This site on the hydrogenase maturation factor HypA, from Fastidiosibacteraceae, poses a mixed chemical problem. A helix and a neighbouring strand present greasy side chains, a stretch of backbone offers hydrogen bonds, and charged groups lie around them. A binder has to cover the hydrophobic surface without stranding the polar groups. All structures and binding effects here are computed, not measured, and may be mistaken.

Target sequence: MHEFSLCQSVITIVLDKAKSMGYEAQAVRQIELGVGQLAGVDIESMRFWFPVAAKDTPLVQSILNIAIKPAWAHCLTCTHDYQLSRFYDACPKCQSHDKEILTGQDMLVEKIEFVTSE

Starting nanobody: QVQLVESGGGVVQPGRSLRLSCAASGSISNIILEGWYRQAPGKQRELVASITIGSGSTNYADSVKGRFTISRDNSKNTMYLQMNSLKPEDTAVYYCYAKKGRRLPTGLNIIVPYWGQGTQVTVSS

Structure prediction before any mutation:
């Protein structure tokens, strides 16, 4: 299960980050995760598997919030920047498929919220 | 595990210059972007300048274009912000930041941001 393994990776990263910030792992309340449109990630599957992956970890009480991030490309033919929903979408200005993906292929741990205020 | 340490802040008169440094240490492989943010009292943190690792492409906020220059010394893993023609409006805490990619076996990157503690820059007569 691809998204289950992704949830495990996110949990590991969040635990490492919380430790480096000096927080107890159980203090993590909420994780804000940005997921690129072109990341190849099934968002609903991640939402389903996150509580299962977190069950026997310090993050068992935490909430995963996912925001989809638009993908953007730079056309290498006409230099137009454009939003795309699929990797093979063409430049809307010149119809070229020759492009550099600028954003939208990655996941980003945007924010970790903790139960204890500072 | 990336540690970012800023230095070079201080109090200066308008029109003068400062050079900020940000030294990166720890697990610094796969850093994809570095930059500077600033936060003035009562305001939101805002991007000042960034540099993409590899391409060297830079980006600047409009308010600092032509006055500030971001650069990097790869041999020292240190980033610099040269701040010229300083104005009272540049008064803020300046934070360096880095984005690190953690590549999974599937090829997907998970991007994790890291921040320094900040250095105060005050521009006043």
């Amino acid at each position: 299960m691809h998204e289950f393994s992704l949830c495990q990776s996110v949990i590991t990263i969040v635990l490492d980050k919380a430790k480096s910030m000096g927080y107890e792992a159980q203090a993590v309340r909420q994780i804000e995760l940005g997921v690129g449109q072109l990341a190849g990630v099934d968002i609903e599957s991640m939402r389903f598997w996150f509580p299962v992956a977190a069950k026997d970890t310090p993050l068992v009480q935490s909430i995963l919030n996912i925001a989809i991030k638009p993908a953007w490309a730079h056309c290498l033919t006409c230099t137009h920047d454009y939003q795309l929903s699929r990797f093979y979408d063409a430049c809307p200005k010149c119809q070229s498929h020759d492009k550099e993906i600028l954003t939208g292929q990655d996941m980003l741990v945007e924010k970790i919220e903790f139960v204890t205020s500072e | 595990q990336v540690q970012l340490v800023e230095s070079g802040g201080g109090v200066v008169q308008p029109g003068r210059s400062l050079r900020l440094s940000c030294a990166a240490s720890g697990s610094i492989s796969n850093i994809i972007l570095e930059g500077w943010y600033r936060q003035a009292p009562g305001k939101q943190r805002e991007l000042v300048a960034s540099i993409t690792i590899g391409s060297g492409s830079t980006n600047y906020a409009d308010s600092v274009k032509g006055r500030f220059t971001i650069s990097r010394d790869n041999s020292k893993n240190t980033m610099y912000l040269q701040m010229n023609s300083l104005k009272p409006e540049d008064t803020a805490v300046y934070y360096c930041y880095a984005k690190k990619g953690r590549r999974l076996p599937t090829g997907l990157n998970i991007i994790v941001p890291y921040w320094g503690q900040g250095t105060q820059v005050t521009v006043s007569s």

Residues are numbered sequentially along each chain, not by an antibody scheme. The nanobody starts out touching HypA through CDR3, which lies against helix residues such as Ile13 and Lys17 and pairs with the strand backbone at Met107 and Val109.

## Variant 1: Position 102

The change is Arg102→Tyr in CDR3, where the arginine rests on the target's Ile13 and forms a salt bridge with Asp16. Predicted affinity is higher, and this variant becomes the current lead. Tyrosine gives up the salt bridge but stays on Ile13. Its ring may cover that side chain better than a flexible arginine, while an exposed ion pair is often worth little.

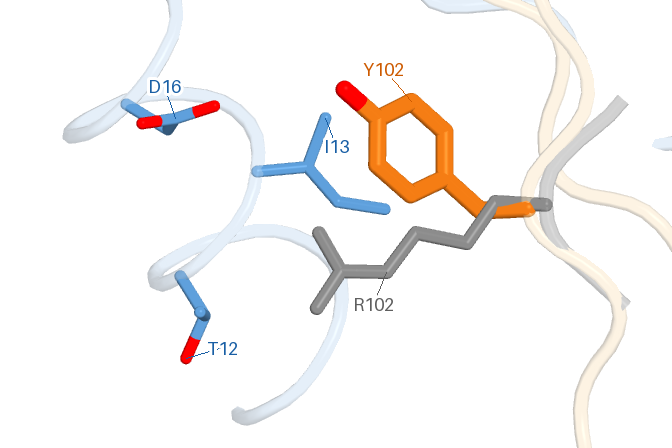
Arg102→Tyr beside the target's Thr12, Ile13 and Asp16, with the old side chain gray, the new one orange and target residues blue. Throughout, dashed lines are the polar contacts of just the one model drawn; the description keeps to bonds found in a majority of the models.

## Variant 2: Positions 102, 108 and 110

Three CDR3 changes come together: Tyr102→Leu, Leu108→Ala and Ile110→Thr. Tyr102 touches the target's Ile13, Leu108 nestles among its Leu6, Ala39, Asp106 and Met107, and Ile110 spans its Ile13 and Met107. The modelled interaction gets much weaker, and no reliable binding arrangement emerges. Stripping hydrophobic bulk from several contacts at once is a plausible cause.

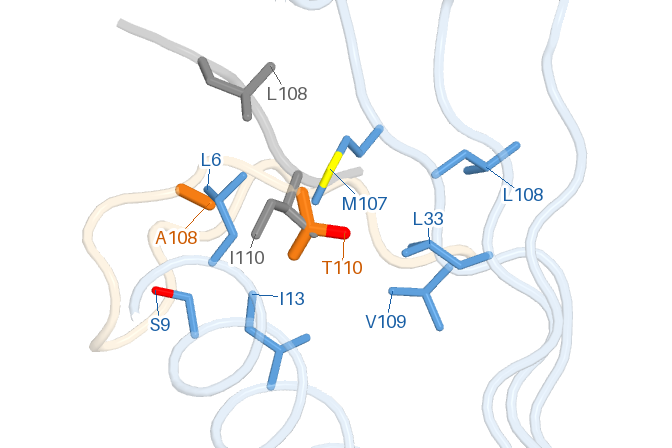
Ile110→Thr and Leu108→Ala, laid onto the earlier design's pose, near the target's Leu6, Ile13 and Met107.

## Variant 3: Positions 104, 110 and 113

Leu104→Asn replaces a contact with the target's Ser9, and Ile110→Met alters the residue on Ile13 and Met107. Pro113→Glu removes a ring that touches the target's Leu108, at a position whose backbone hydrogen-bonds to Lys17. This variant badly underperforms in silico and cannot be placed with confidence. Methionine is still hydrophobic, but the loop may depend on isoleucine's shape, proline's rigidity or a nonpolar residue at 104.

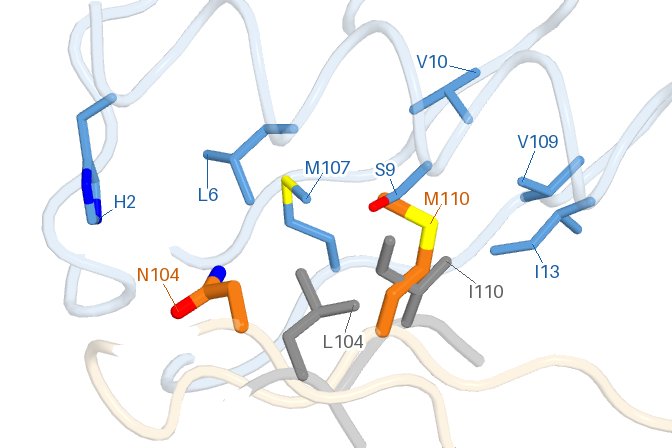
Ile110→Met and Leu104→Asn near the target's Leu6, Ser9, Ile13 and Met107.

## Variant 4: Two CDR3 leucines

Leu104→Phe enlarges the residue on the target's Ser9, and Leu108→Ile reshapes the one among Leu6, Ala39, Asp106 and Met107. The pair is predicted to diminish binding sharply, leaving the nanobody's placement uncertain. Both replacements are greasy, so shape probably matters: either the ring or the branch nearer the backbone could spoil the fit.

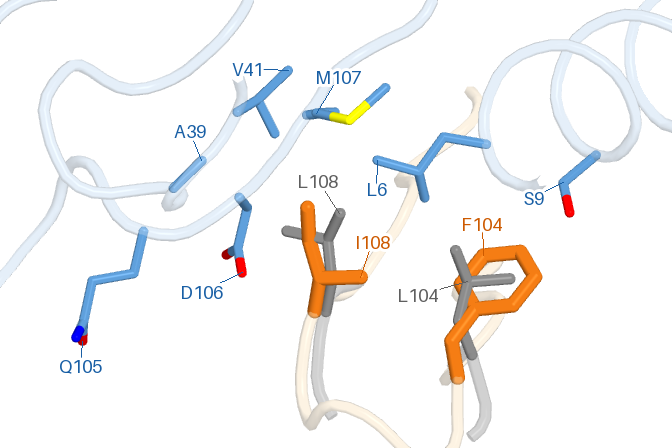
Leu108→Ile and Leu104→Phe among the target's Leu6, Ser9, Ala39, Asp106 and Met107.

## Variant 5: Positions 111 and 114

The changes are Ile111→Lys and Tyr114→Trp. Ile111 lies on the target's Asp106 and Leu108 and pairs with the backbone of Met107 and Val109, while Tyr114 leans on Lys17. The modelled interaction gets stronger, and both changes enter the current lead.

Lys111 keeps the backbone pairing and adds a salt bridge to Asp106, and Trp114 reaches Ser20 as well as Lys17. The binder's Tyr102 also gains a hydrogen bond to Asp16. A positive charge seems a natural match for Asp106, though this variant alone cannot apportion the credit.

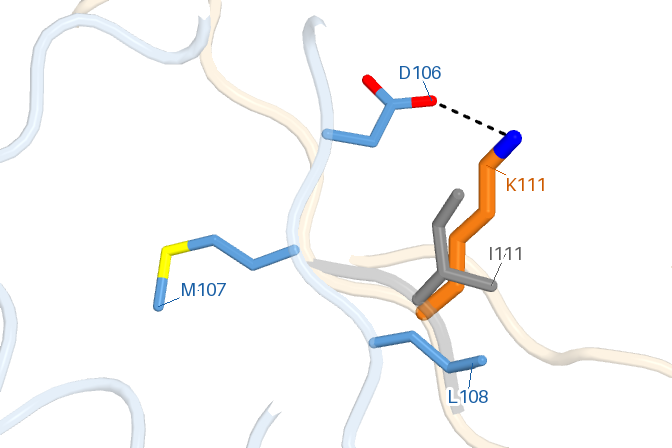
Ile111→Lys beside the target's Asp106, Met107 and Leu108.

## Variant 6: Position 114

Trp114→Tyr restores the original residue where tryptophan touches the target's Lys17 and Ser20. Predicted affinity is essentially unchanged, so the current lead keeps tryptophan. Tyrosine holds on to Lys17 but misses Ser20. Since Lys111 remains, the previous gain probably comes mainly from the lysine.

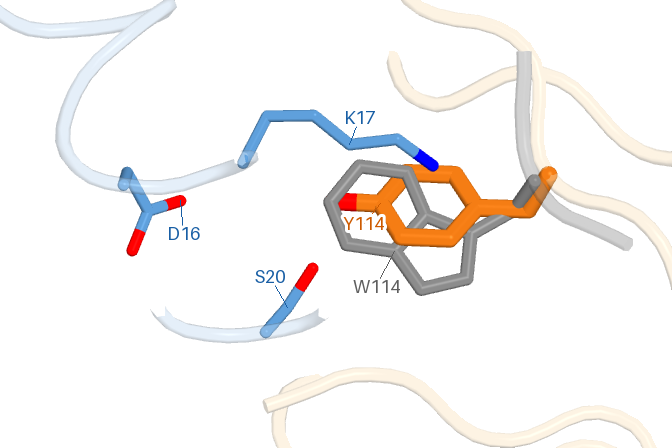
Trp114→Tyr near the target's Asp16, Lys17 and Ser20.

## Variant 7: Positions 102, 110 and 111

This variant combines Tyr102→Ala, Ile110→Val and Lys111→Glu. The old residues supply contacts with the target's Ile13 and Asp16, packing on Ile13 and Met107, and the Asp106 salt bridge, respectively. Predicted affinity is far lower, with no dependable model of the complex. Glutamate would be expected to repel Asp106, and the two smaller side chains would leave Ile13 less covered.

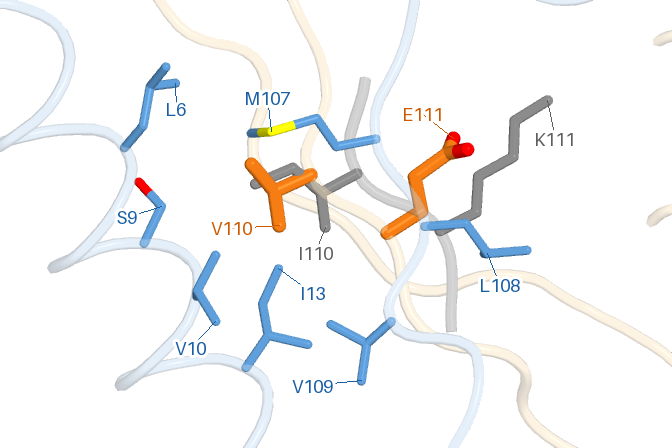
Ile110→Val and Lys111→Glu near the target's Ile13, Met107, Leu108 and Val109.

## Variant 8: Positions 106 and 113

Thr106→Ala trims the residue touching the target's His2, and Pro113→Asn replaces the proline at its Lys17 and Leu108. The result falls far short of the current lead in silico. Ala106 has no lasting contact. Asn113 keeps the Lys17 hydrogen bond and adds one to the backbone of the target's Glu110, but leaves Leu108. The new bond apparently cannot repay the lost packing or the loop's added flexibility.

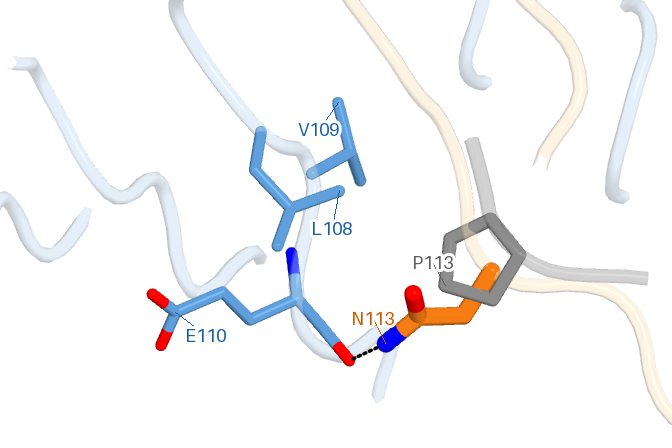
Pro113→Asn beside the target's Leu108, Val109 and Glu110.

## Variant 9: Another ring at 114

Trp114→Phe puts a smaller ring where tryptophan meets the target's Lys17 and Ser20. The modelled interaction holds about steady, and the current lead stands. Phenylalanine touches only Lys17. With three aromatics performing alike, a ring along that lysine's aliphatic stem appears sufficient.

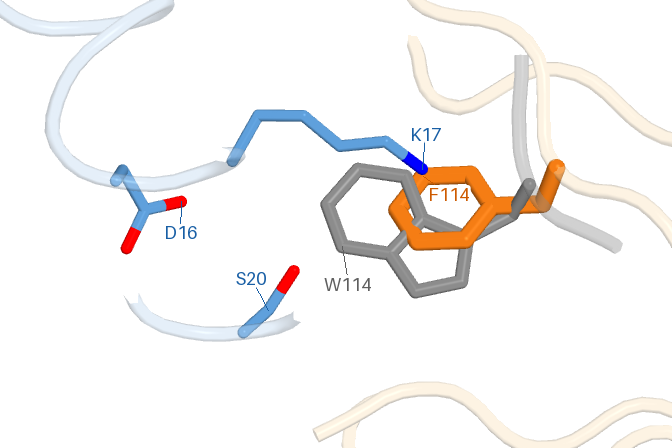
Trp114→Phe near the target's Asp16, Lys17 and Ser20.

## Variant 10: Positions 102, 104 and 110

Tyr102→Asn, Leu104→Lys and Ile110→Thr make three side chains more polar. The originals face the target's helix at Ile13, Asp16 and Ser9, with Ile110 also on Met107. Together they are predicted to diminish binding greatly, and the binding mode becomes unclear. Burying polar groups on this largely nonpolar face likely costs more than it returns.

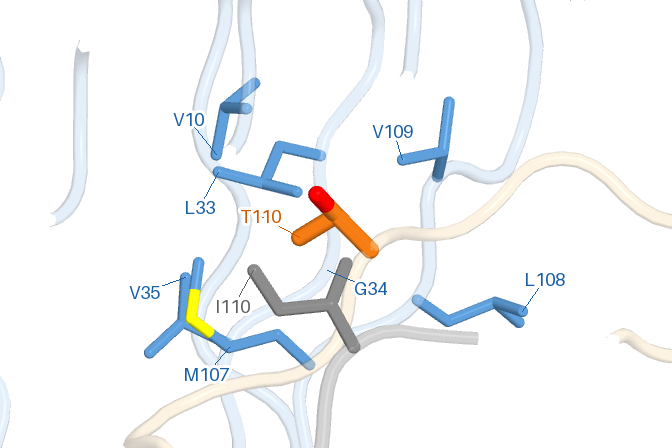
Ile110→Thr, laid onto the earlier design's pose, near the target's Val10, Met107 and Val109.

## Variant 11: Positions 109 and 110

Asn109→Gln lengthens a residue whose backbone bonds to the target's Met107, and Ile110→Pro replaces its neighbour on Ile13 and Met107. The modelled interaction gets far weaker, without a trustworthy placement. Proline lacks an amide hydrogen and restricts the backbone, so it could distort the strand pairing, although glutamine's part is not tested separately.

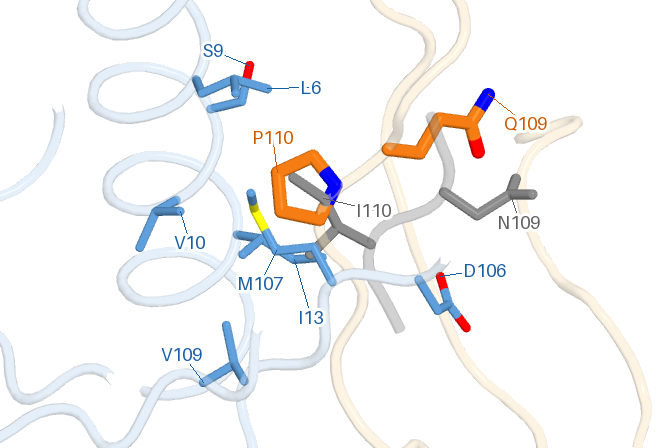
Ile110→Pro and Asn109→Gln near the target's Ile13, Asp106, Met107 and Val109.

## Variant 12: CDR2 and position 109

Thr52→Arg and Asn59→Ile alter CDR2 residues with no persistent target contact, while Asn109→Thr alters a CDR3 residue paired with the target's Met107. The variant outperforms the current lead in silico and replaces it. Arg52 only grazes the target's Leu102, Ile59 makes no lasting contact, and Thr109 keeps the backbone bond. These contacts hardly explain the gain, though threonine's preference for extended strands might help.

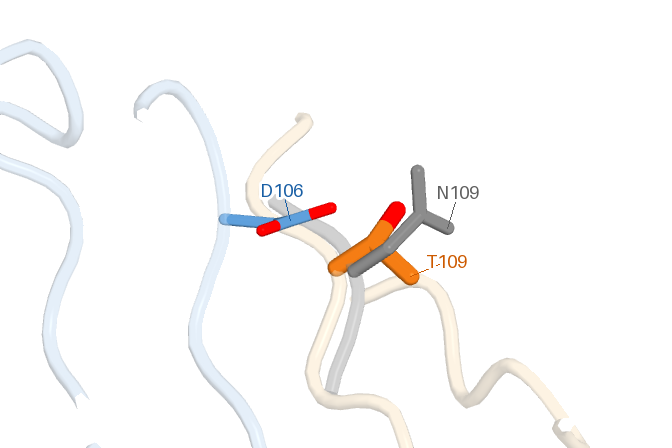
Asn109→Thr beside the target's Asp106.

## Variant 13: Positions 52, 102 and 106

Arg52→Thr removes the light touch on the target's Leu102, while Tyr102→Ile and Thr106→Leu replace the residues on its Ile13 and His2. Predicted affinity is much lower. Thr52 is out of contact, the other two keep their partners, and the binder's Gln1 and Trp114 leave Ser20. Isoleucine may be a poor substitute for a broad ring, but the contacts do not single out a cause.

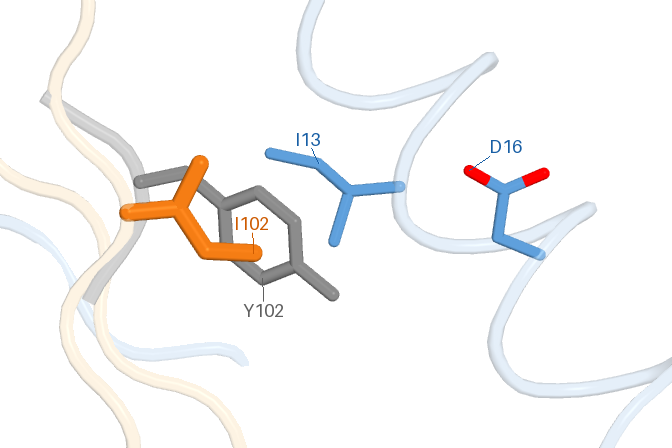
Tyr102→Ile beside the target's Ile13 and Asp16.

## Variant 14: CDR1 and position 99

Ser29→Phe and Leu33→Glu alter CDR1 residues that make no sustained contact, and Lys99→His replaces a CDR3 residue on the target's Leu108. The combination is predicted to boost binding and becomes the current lead.

His99 stays on Leu108, and neither CDR1 residue engages the target. The new contacts appear in CDR2: Arg52 hydrogen-bonds to the backbone of the target's Leu102, Ser57 bonds to its Glu100, and Ile59 settles against that same leucine. The effect may be indirect, with the changes helping to position CDR2.

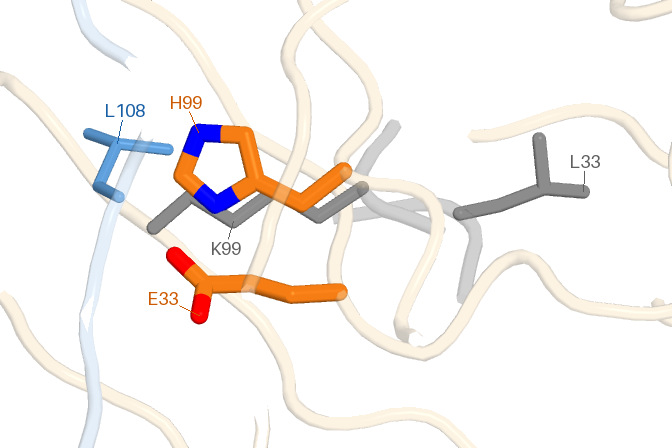
Lys99→His and Leu33→Glu, with the target's Leu108.

## Variant 15: Positions 52, 111 and 113

The changes are Arg52→Ile, Lys111→Ile and Pro113→Leu. In the current lead, Arg52 forms a salt bridge with the target's Glu100 and bonds to the backbone of Ile101 and Leu102. Lys111 pairs with its Asp106, and Pro113 meets its Lys17 and Leu108. The variant underperforms by a wide margin in silico.

The nanobody shifts, both salt bridges vanish, CDR2 lets go, and Leu113 misses the target's Leu108. The backbone pairing at 111 survives, which suggests that it cannot compensate for these losses.

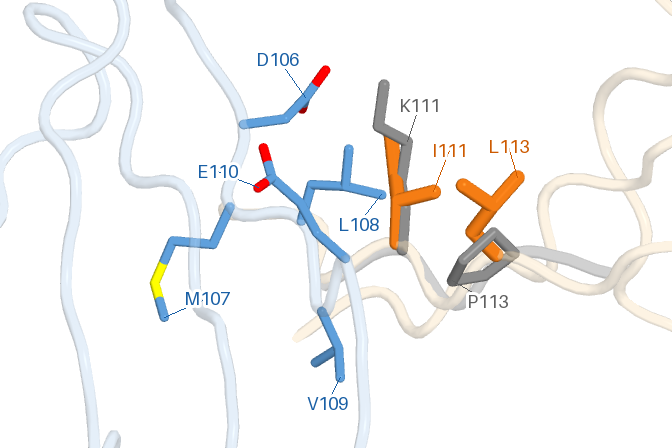
Lys111→Ile and Pro113→Leu along the target's Asp106 to Glu110.

## Variant 16: Positions 59, 111 and 114

Ile59→Asn, Lys111→Ile and Trp114→Tyr restore starting residues at positions touching the target's Leu102, Asp106, and Lys17 and Ser20, respectively. The modelled interaction gets much weaker. Asn59 loses contact, Ile111 cannot form the salt bridge, and Tyr114 keeps only Lys17. Arg52 and Ser57 also lose hydrogen bonds. Tyrosine at 114 is tolerated in variant 6, so the other two changes are the likelier causes.

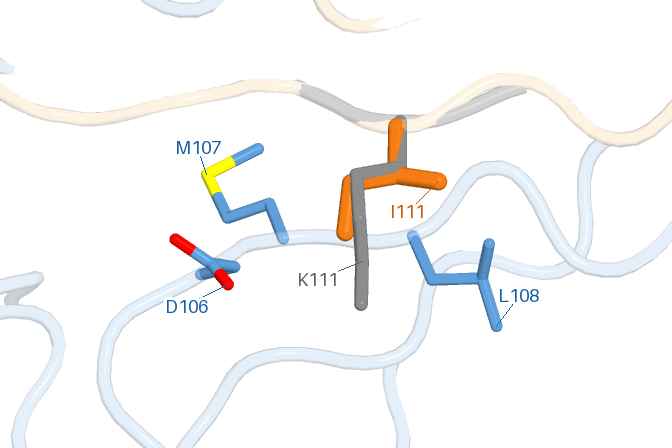
Lys111→Ile beside the target's Asp106, Met107 and Leu108.

## The resulting design

The best design overall is variant 14, which also carries the changes from variants 1, 5 and 12. Its predicted affinity is far higher than the starting nanobody's, and its interface is modelled with confidence.

Final sequence: QVQLVESGGGVVQPGRSLRLSCAASGSIFNIIEEGWYRQAPGKQRELVASIRIGSGSTIYADSVKGRFTISRDNSKNTMYLQMNSLKPEDTAVYYCYAHKGYRLPTGLTIKVPWWGQGTQVTVSS

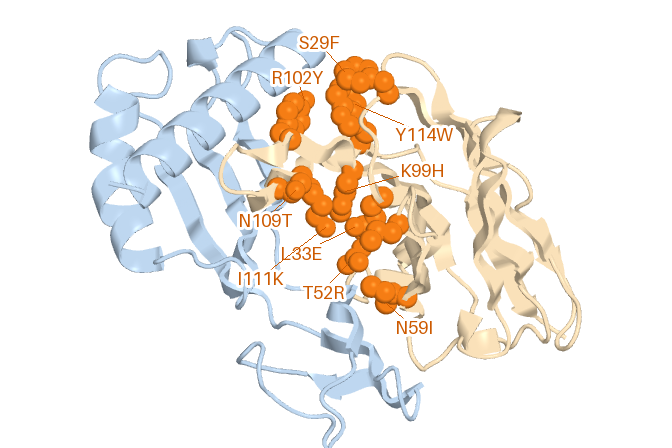
The whole final complex, with the target pale blue, the binder pale orange and side chains that differ from the start as orange spheres.

The predictions favor a CDR3 that pairs with the target's Met107 and Val109 backbone through positions 109 and 111, surrounded by well-fitting hydrophobic side chains. These are the binder's Leu104 on Ser9, Leu108 near Leu6 and Met107, Ile110 between Ile13 and Met107, and Pro113 by Lys17. Every variant replacing one of them fares much worse in silico, though always with other changes present.

Along the helix, the models prefer tyrosine at 102 over Ile13 and accept any of three aromatics at 114 against Lys17. The target's acidic groups appear to suit positive partners, with Lys111 at Asp106 and Arg52 at Glu100, although the salt bridge to Asp16 is dispensable. Ser57 and Ile59 extend the CDR2 patch over the target's Glu100 and Leu102.

The predictions argue against shrinking or reshaping the hydrophobic residues, making them polar, placing an acid opposite Asp106, or putting proline within the paired strand.